# Walking a Minibinder Through Its Variants: A TIGR01459 Family HAD-Type Hydrolase from *Liberibacter*

The target is a TIGR01459 family HAD-type hydrolase from *Liberibacter*; the sequence may be one domain of it.

Target sequence: MTKEITSLRTILPYYDVILCDVWGVLHNGQKFLPGTIPALKEARENGLKVILFTNSPRPSASVISQIQSLGSSSQFWDDIITSGDLTHHLLVEESHNIFFIGPQRDYALLEKLNIKIVNEQHAETILCTGLYDDEKDKTEDYRMLLERFAHRHIPLICANPDIVANRGNKIIPCAGALALIYQQLNGIVKMIGKPHLPIYEMAFKKISSLCNSFNKKRILAIGDGMDTDIKGALQSGIDALYVSDGIHRHEYLFNDNIDAQMLQNFFTKKNLYPHWWIQQLI

Starting minibinder design: MKRYKGAARLQLVDGDEAYVYRVAAEEDEDAGTVTLRFTRGDDRRVATIPLAVFRANYRPELEGDLDVTAPVNDGELHRLSINLVEA

Structure prediction before any mutation:
């Protein structure tokens, strides 16, 4: 049974390391959520290492710049891992003729990669970080292009497995939505990020370098995504703290309040059982 | 003097392939220009555009995107797809 906690402090003695999601847990894209920075600072003051752990397709430096622009006056993390970092790691080994699908804001990832961007006809691999214009485009607009690639057995590297994300009060499609279409078309997809094992292997290597000893039982993952944060943690053998006031909050509301029984039913429906849950990270 | 940094996709107008460069941009109010300096390893390129063209096309509200066509190294026209943030 998933146990409710009132603050992160109550479980700190069980852990040496926190892997903390960013979007929807720490901030909403415009500002930090109340209490989150103090909670993570307290964890560090108690000797825990805090690693920010995000499915963003952007390199760590880009994500850090965004966090700093939101007004953080002091550092509350020890390290950061992004899906962009893992994508860079996987692609640096081989030169490819890449067909890129993604917005201009993701070019920072491409600048770090020594790759050739080619037209459809010359593509050996698709690299997808998102839609070209995720405000205007529909995922269905990409179906015919993806069909042609699937017929040629061109693999697709998905640098953000999220299906959707919030942008302010709007839901936008992410690279994962295109990857799902490609899988439906029998295309070969390599998903980069949570819940998939490779990003957890990267995290464990960083933990080994940050800590004198490595113990999975003393690692806590924190997130609001059941199919990403929680599933990935459970599959990797680490504990999970579910933040219920996130992307799934509407699944378990009664009279505009989180209903504990409906939340437990939601865990049963997903067949995923976090060790802990909290309404907001405090 | 305003300065910017970011990344840019450079492609010859008639080309089949493109590469992504690190970019630095600098406004020159007196000359009425913006100089774009592109770097990718040892490859260094330059484009200059009118300041009025930069201001008409630079969209900071759209995460700092800039799309222009300009000669590179005083040579062939390139399509420049650029993402810039103020440095």
């Amino acid at each position: 049974m998933t146990k409710e906690i009132t603050s992160l402090r109550t479980i700190l003695p069980y852990y040496d390391v926190i892997l903390c999601d960013v979007w929807g847990v720490l901030h909403n894209g415009q500002k930090f959520l109340p209490g989150t920075i103090p909670a993570l600072k307290e964890a560090r003051e108690n000797g825990l290492k805090v690693i920010l752990f995000t499915n963003s397709p952007r390199p760590s430096a880009s994500v850090i710049s965004q966090i700093q622009s939101l007004g953080s006056s002091s550092q509350f993390w020890d390290d950061i891992i992004t899906s962009g970092d893992l994508t860079h790691h996987l692609l640096v080994e081989e030169s490819h003729n890449i067909f890129f699908i993604g917005p201009q804001r993701d070019y920072a990832l491409l600048e770090k990669l020594n790759i050739k961007i080619v037209n459809e006809q010359h593509a050996e691999t698709i690299l997808c970080t998102g839609l070209y214009d995720d405000e205007k485009d529909k995922t269905e607009d990409y179906r015919m292009l993806l069909e042609r690639f699937a017929h040629r057995h061109i693999p697709l590297i998905c640098a953000n497995p999220d299906i959707v994300a919030n942008r302010g009060n709007k839901i936008i499609p992410c690279a994962g939505a295109l990857a799902l279409i490609y899988q439906q078309l029998n295309g070969i997809v390599k998903m980069i990020g949570k819940p998939h094992l490779p990003i957890y292997e990267m995290a464990f290597k960083k933990i080994s370098s940050l800590c004198n000893s490595f113990n999975k039982k003393r690692i806590l993952a924190i997130g609001d995504g059941m199919d990403t944060d929680i599933k990935g943690a459970l599959q990797s053998g680490i504990d999970a703290l579910y933040v219920s006031d996130g992307i799934h909050r509407h699944e378990y509301l009664f009279n505009d309040n989180i209903d504990a029984q409906m939340l437990q039913n939601f865990f049963t429906k997903k067949n995923l059982y976090p060790h802990w849950w909290i309404q907001q990270l405090i | 003097m305003k300065r910017y940094k970011g990344a840019a996709r450079l492609q010859l107008v008639d080309g089949d392939e493109a590469y992504v460069y690190r970019v630095a941009a600098e406004e020159d109010e007196d000359a009425g220009t913006v100089t774009l300096r592109f770097t990718r390893g040892d490859d260094r390129r330059v484009a200059t555009i009118p300041l009025a063209v930069f201001r008409a096309n630079y969209r900071p509200e759209l995460e700092g995107d800039l799309d222009v066509t300009a000669p590179v190294n005083d040579g062939e026209l390139h399509r420049l797809s650029i993402n810039l943030v103020e440095a």

Every structure and every verdict on binding below was computed; none was measured in an experiment.

## 1. Y19F and S81R

With Y19F and S81R, binding was predicted to weaken greatly, so the starting design remained the current lead. In that design, binder Y19, on strand 2, lay against target K116, while binder S81, on strand 6, touched target Q104 and Y107. The variant gave no reliable pose, so its new contacts can't be read. Y19F removed a polar hydroxyl and S81R added a long, positively charged side chain, but the contacts don't show which mutation did the harm.

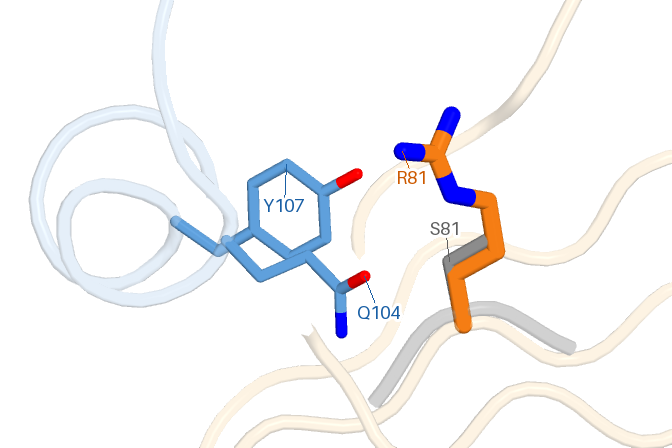
Close-up of S81R, modelled on the earlier design's pose, with target Q104 and Y107; the old side chain is gray, the new one orange and the target blue. The close-ups each come from a single predicted structure, whose polar contacts are dashed; some don't hold up in repeat predictions, and the text doesn't count them.

## 2. V13T, A18S and G75D

The variant carrying V13T, A18S and G75D was predicted to bind far more loosely than the current lead, and was dropped. Of the three positions, only A18 had a steady contact: this loop residue paired backbone to backbone with target I117. V13, in a loop, and G75, on strand 6, had none. With no trustworthy pose for the variant, the loss stayed unexplained. At most, A18S put a polar group beside a greasy target residue, which may not have suited it.

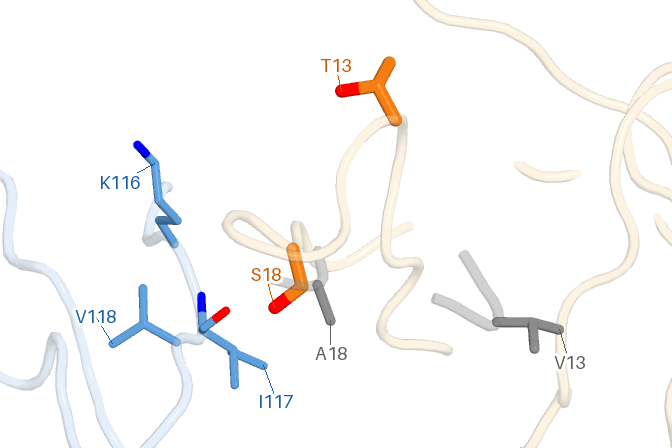
Close-up of V13T and A18S, modelled on the earlier design's pose, with target K116, I117 and V118.

## 3. R9M and S81R

With R9M and S81R in place, predicted binding rose by a large margin. Both mutations were carried forward, making this variant the current lead. On strand 1, R9 had rested on target Y107; M9 kept that contact and added target I117. On strand 6, R81 stayed against Q104 and Y107, as S81 had. Nearby, the backbone of binder L66 gained a hydrogen bond to Q104. An uncharged, greasy methionine probably suited I117 better than arginine did, though the two mutations arrived together and can't be credited separately.

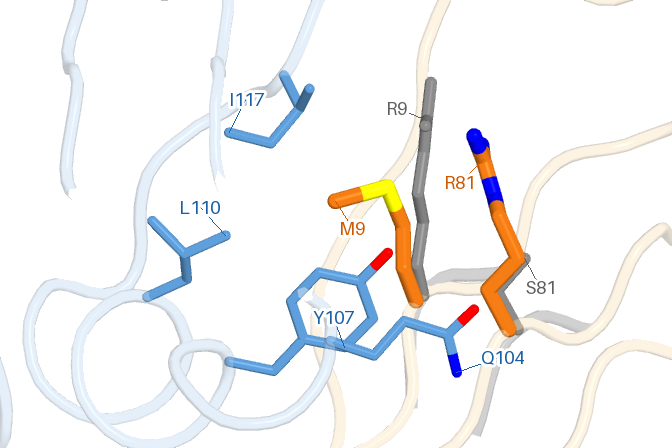
Close-up of R9M and S81R with target Q104, Y107, L110 and I117.

## 4. M9V, D16S and R22K

Let's talk about M9V, D16S and R22K: together they were predicted to hurt binding badly, and the current lead stood. V9 still touched target Y107 and I117. K22, on strand 2, met target E111 more firmly than R22 had. The clearest loss was in the loop at position 16. D16 had hydrogen-bonded to target N119 through both backbone and side chain and had also touched H122; S16 kept only the backbone pairing. Serine's smaller, uncharged side chain may have been a poor substitute there.

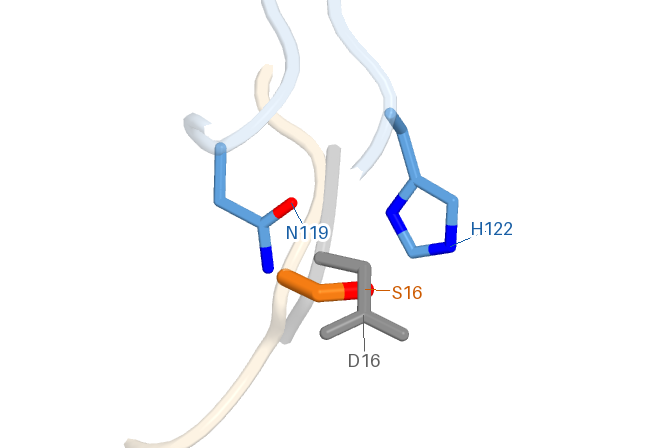
Close-up of D16S with target N119 and H122.

## 5. Y19Q, R81V and N83E

If Y19Q, R81V and N83E were made together, binding was likely to be much poorer, so none was kept. All three replaced residues that touched the target: Y19 met K116, R81 met Q104 and Y107, and N83, also on strand 6, met Q104 and R105. No dependable pose emerged, so the cause is uncertain. One possibility is that V81, short and nonpolar, suited polar Q104 less well than arginine. N83E is harder to fault, since its negative charge should in principle have suited R105.

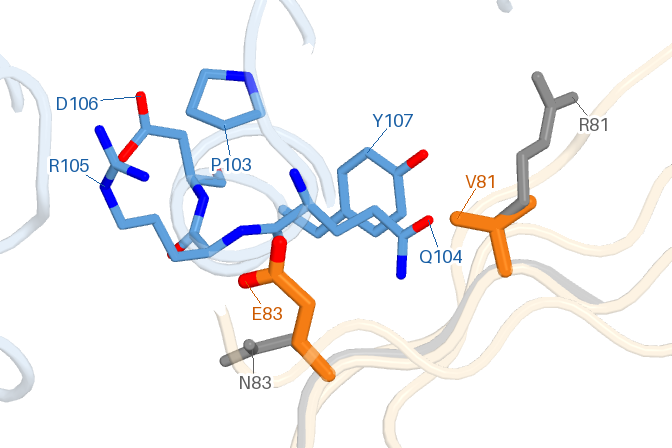
Close-up of R81V and N83E, modelled on the earlier design's pose, with target P103, Q104, R105, D106 and Y107.

## 6. A18L, Y19L and L66F

Once A18L, Y19L and L66F were adopted, the binder was predicted to hold the target far more loosely. The current lead was unchanged. L18 gained greasy contact with target I117 and V118 but lost the backbone pairing with I117. L19 lost the K116 contact, and F66, on strand 5, lost its backbone hydrogen bond to Q104. Elsewhere, binder E17 lost its salt bridge with K116. The added bulk may have disturbed this edge of the interface, costing more than the new greasy contacts returned.

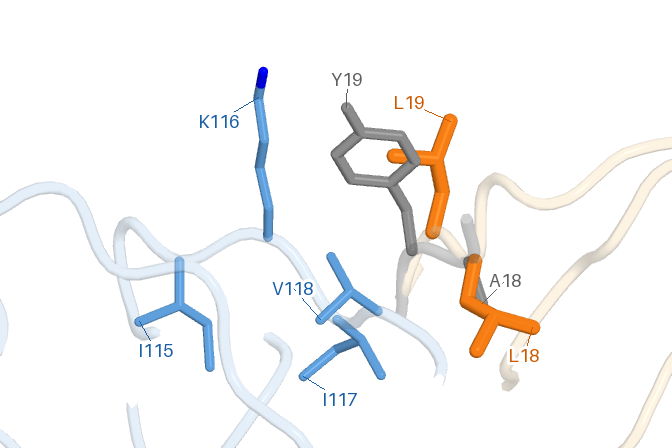
Close-up of A18L and Y19L with target I115, K116, I117 and V118.

## 7. D16L, D65S and N83Q

With D16L, D65S and N83Q, binding was predicted to weaken sharply, and the three were set aside. Q83 kept its neighbors, target Q104 and R105. L16, however, lost both hydrogen bonds to N119 and made only faint contacts around it. On strand 5, S65 had a looser hold on Q104 than D65 had. Leucine's side chain can't hydrogen-bond, which probably made it a poor match for N119, although D65S may have contributed too.

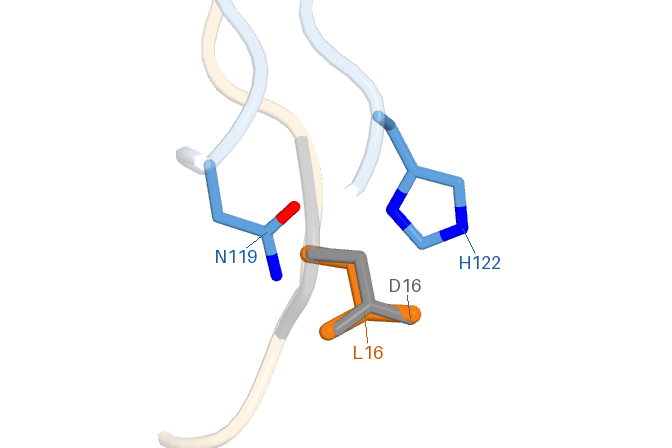
Close-up of D16L with target N119 and H122.

## 8. M9F, D16T and V20I

The variant with M9F, D16T and V20I was predicted to be a much looser binder than the current lead, which therefore stayed. Before the change, M9 touched target Y107 and I117, D16 bonded to N119 and touched H122, and V20, on strand 2, sat against Y107, L110 and E111. All three replacements were bulkier or less polar than what they replaced, but without a reliable pose, the contacts don't say which one mattered.

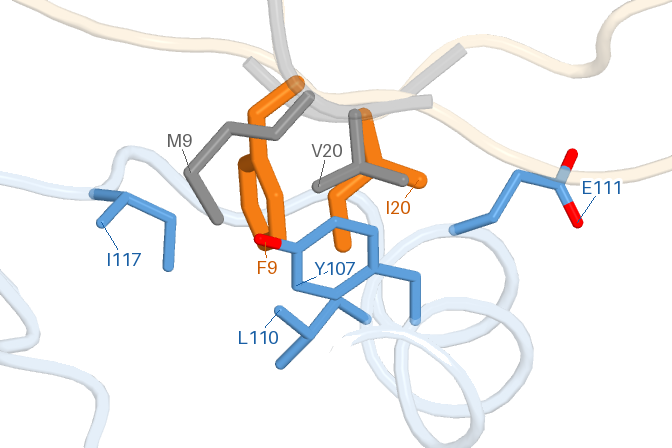
Close-up of M9F and V20I, modelled on the earlier design's pose, with target Y107, L110, E111 and I117.

## 9. M9F and A52D

With M9F and A52D in place, predicted binding fell steeply, and neither mutation was carried forward. A52, on the binder's helix, had no steady target contact before or after. F9 gained contacts, reaching target F100, Y107, L110 and I117. Yet V20 lost Y107 and E111, R40 lost its hydrogen bond to N114, and R22 came near K112, a residue of like charge. The larger phenylalanine probably crowded its neighbors, so more contact at one position didn't mean a better predicted interface.

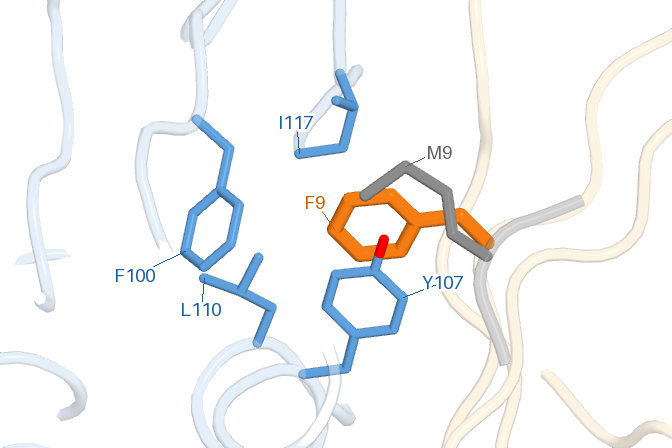
Close-up of M9F with target F100, Y107, L110 and I117.

## 10. A7L, G15A and I82A

Let's talk about A7L, G15A and I82A: as a set, they were predicted to help binding plainly. All three were carried forward, and this variant became the current lead. On strand 1, A7 had touched only target Y107; L7 also reached A108 and E111. A15, in a loop, gained a backbone hydrogen bond to N119, and binder Q11 gained one to N119 as well. There were costs: A82 lost a backbone hydrogen bond to Q104, and V20 lost Y107 and E111. Leucine's larger greasy surface probably helped, but the set wasn't separated.

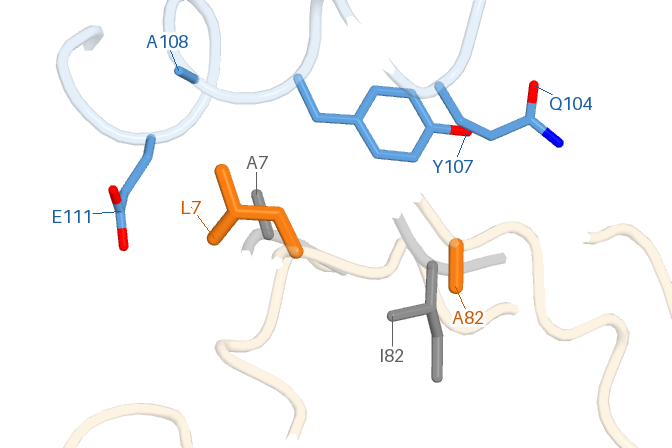
Close-up of A7L and I82A with target Q104, Y107, A108 and E111.

## 11. V20M, L62D and N83S

If V20M, L62D and N83S were made, binding was likely to be far poorer, so the current lead held. M20 reached more of the target than V20, touching Y107, L110 and I117. In the loop, L62 had sat against target E135; D62 instead formed a salt bridge with R105. But E63 next door lost its own salt bridge with R105, and S83 no longer touched R105. The new acid seems to have replaced a charge pairing rather than added one.

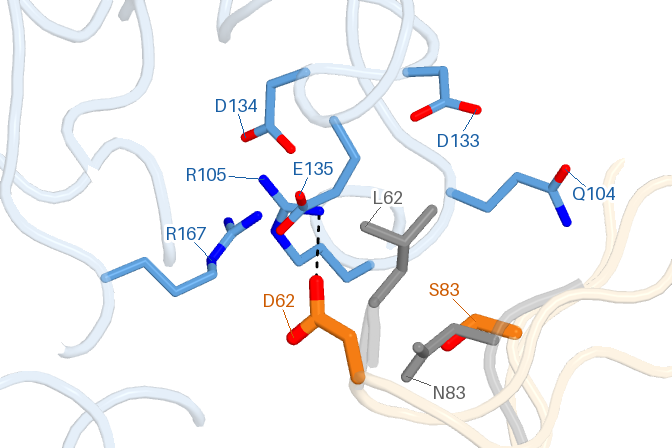
Close-up of L62D and N83S with target Q104, R105, D133, D134, E135 and R167.

## 12. E63R, D67F and R81T

Once E63R, D67F and R81T were adopted, the binder was predicted to grip the target much more loosely. All three were dropped. E63 had formed salt bridges with target R58 and R105; R63 instead placed a positive charge near R105 and R167. D67, on strand 5, had made only slight contact with Q104, and F67 made none. T81 kept Q104 and gained a hydrogen bond to Y107. Repulsion between like charges at position 63 is the likeliest reason for the loss.

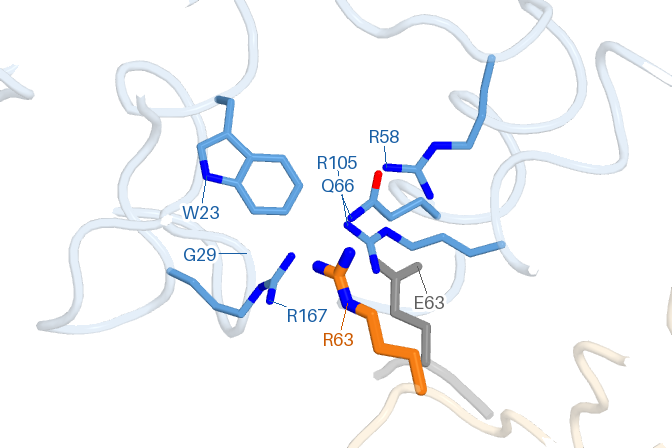
Close-up of E63R with target W23, G29, R58, Q66, R105 and R167.

## 13. R22G and E61I

With R22G and E61I, binding was predicted to weaken severely, leaving the current lead in place. R22 had formed a salt bridge with target E111, and G22, with no side chain to offer, touched nothing. E61, in a loop, had only grazed R167, and I61 lost even that. D65 also lost its salt bridge with R105. V20 regained E111 and Y19 regained K116, but these probably didn't make up for the missing charge pairs.

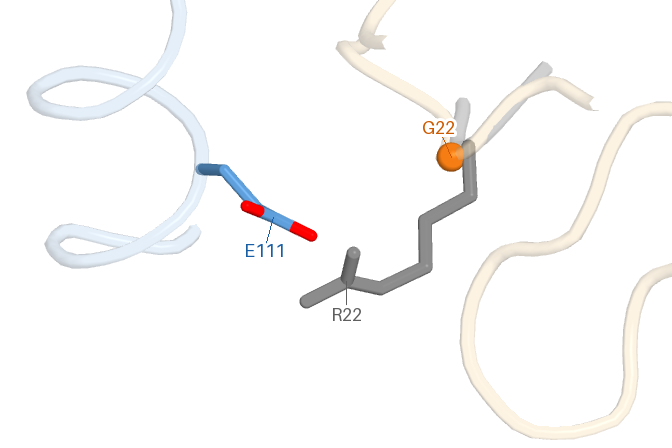
Close-up of R22G with target E111.

## 14. E63Y and L66D

The variant with E63Y and L66D was predicted to be a far looser binder than the current lead, and was not kept. Y63 rested on target Q104 but gave up the salt bridges to R58 and R105. D66 lost the backbone hydrogen bond to Q104. The whole pose shifted, and binder R59 lost its salt bridge with D133. Tyrosine carries no negative charge to offer the arginines, a probable part of the problem, though the shift blurs any finer reading.

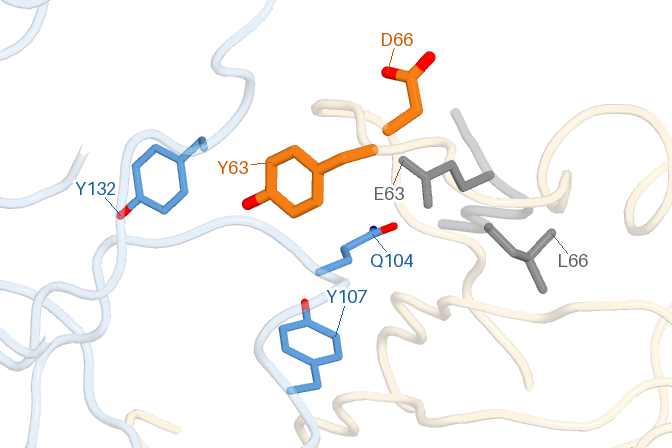
Close-up of E63Y and L66D with target Q104, Y107 and Y132.

## 15. L7A, A82I and A87E

With L7A, A82I and A87E in place, predicted binding fell plainly, so the current lead was retained. A7 touched only Y107, losing A108 and E111. I82 recovered its backbone hydrogen bond to Q104. Position 87, in a loop, touched nothing either way. The backbone hydrogen bonds from A15 and the side-chain one from Q11 to N119 also disappeared. Alanine's smaller surface at position 7 probably counted against it, even with the Q104 bond restored.

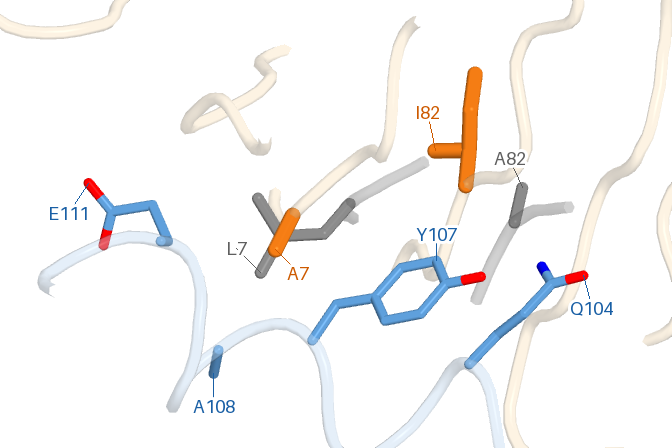
Close-up of L7A and A82I with target Q104, Y107, A108 and E111.

## The best design, and what this target wants

The best design was the variant from trial 10, which differs from the start by A7L, R9M, G15A, S81R and I82A. It was predicted to bind far better than the starting design.

Final design: MKRYKGLAMLQLVDADEAYVYRVAAEEDEDAGTVTLRFTRGDDRRVATIPLAVFRANYRPELEGDLDVTAPVNDGELHRLRANLVEA

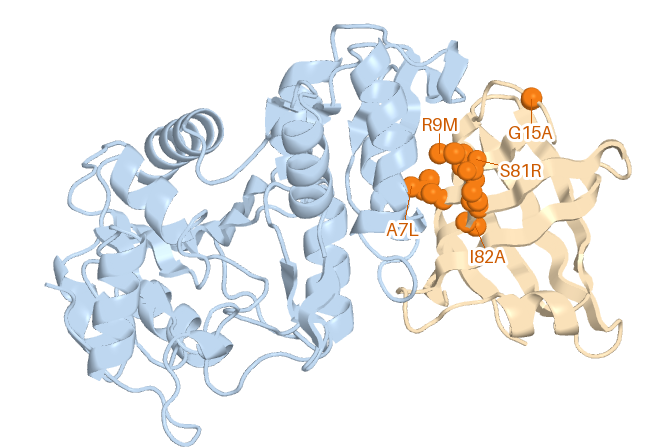
The whole final complex, with the target pale blue, the binder pale orange and the side chains that differ from the start as orange spheres.

No mutation was tried alone, so these lessons are leanings. On strand 1, the predictions favor greasy side chains of the right size: leucine at 7, facing Y107, A108 and E111, and methionine at 9, facing Y107 and I117. Valine and phenylalanine at 9 appeared only in losing variants, so greasiness alone isn't enough.

Around N119 and H122, the predictions favor aspartate at 16; serine, leucine and threonine all came with losses. Next door, A18 and Y19 are best left alone, as every variant that changed them fared worse.

Charge should answer charge. The predictions favor an acid at 63 for R58 and R105, E17 for K116, and R22 for E111. Avoid a positive charge at 63, and be wary of adding an acid at 62 that competes for R105.

Near Q104, arginine at 81 belongs to the best design, while valine and threonine there came with losses. D65, L66 and N83 also favor staying as they are. A82 fared better than I82 in both comparisons, but always alongside a change at position 7.

Above all, judge a mutation by what its neighbors lose as well as by what it touches.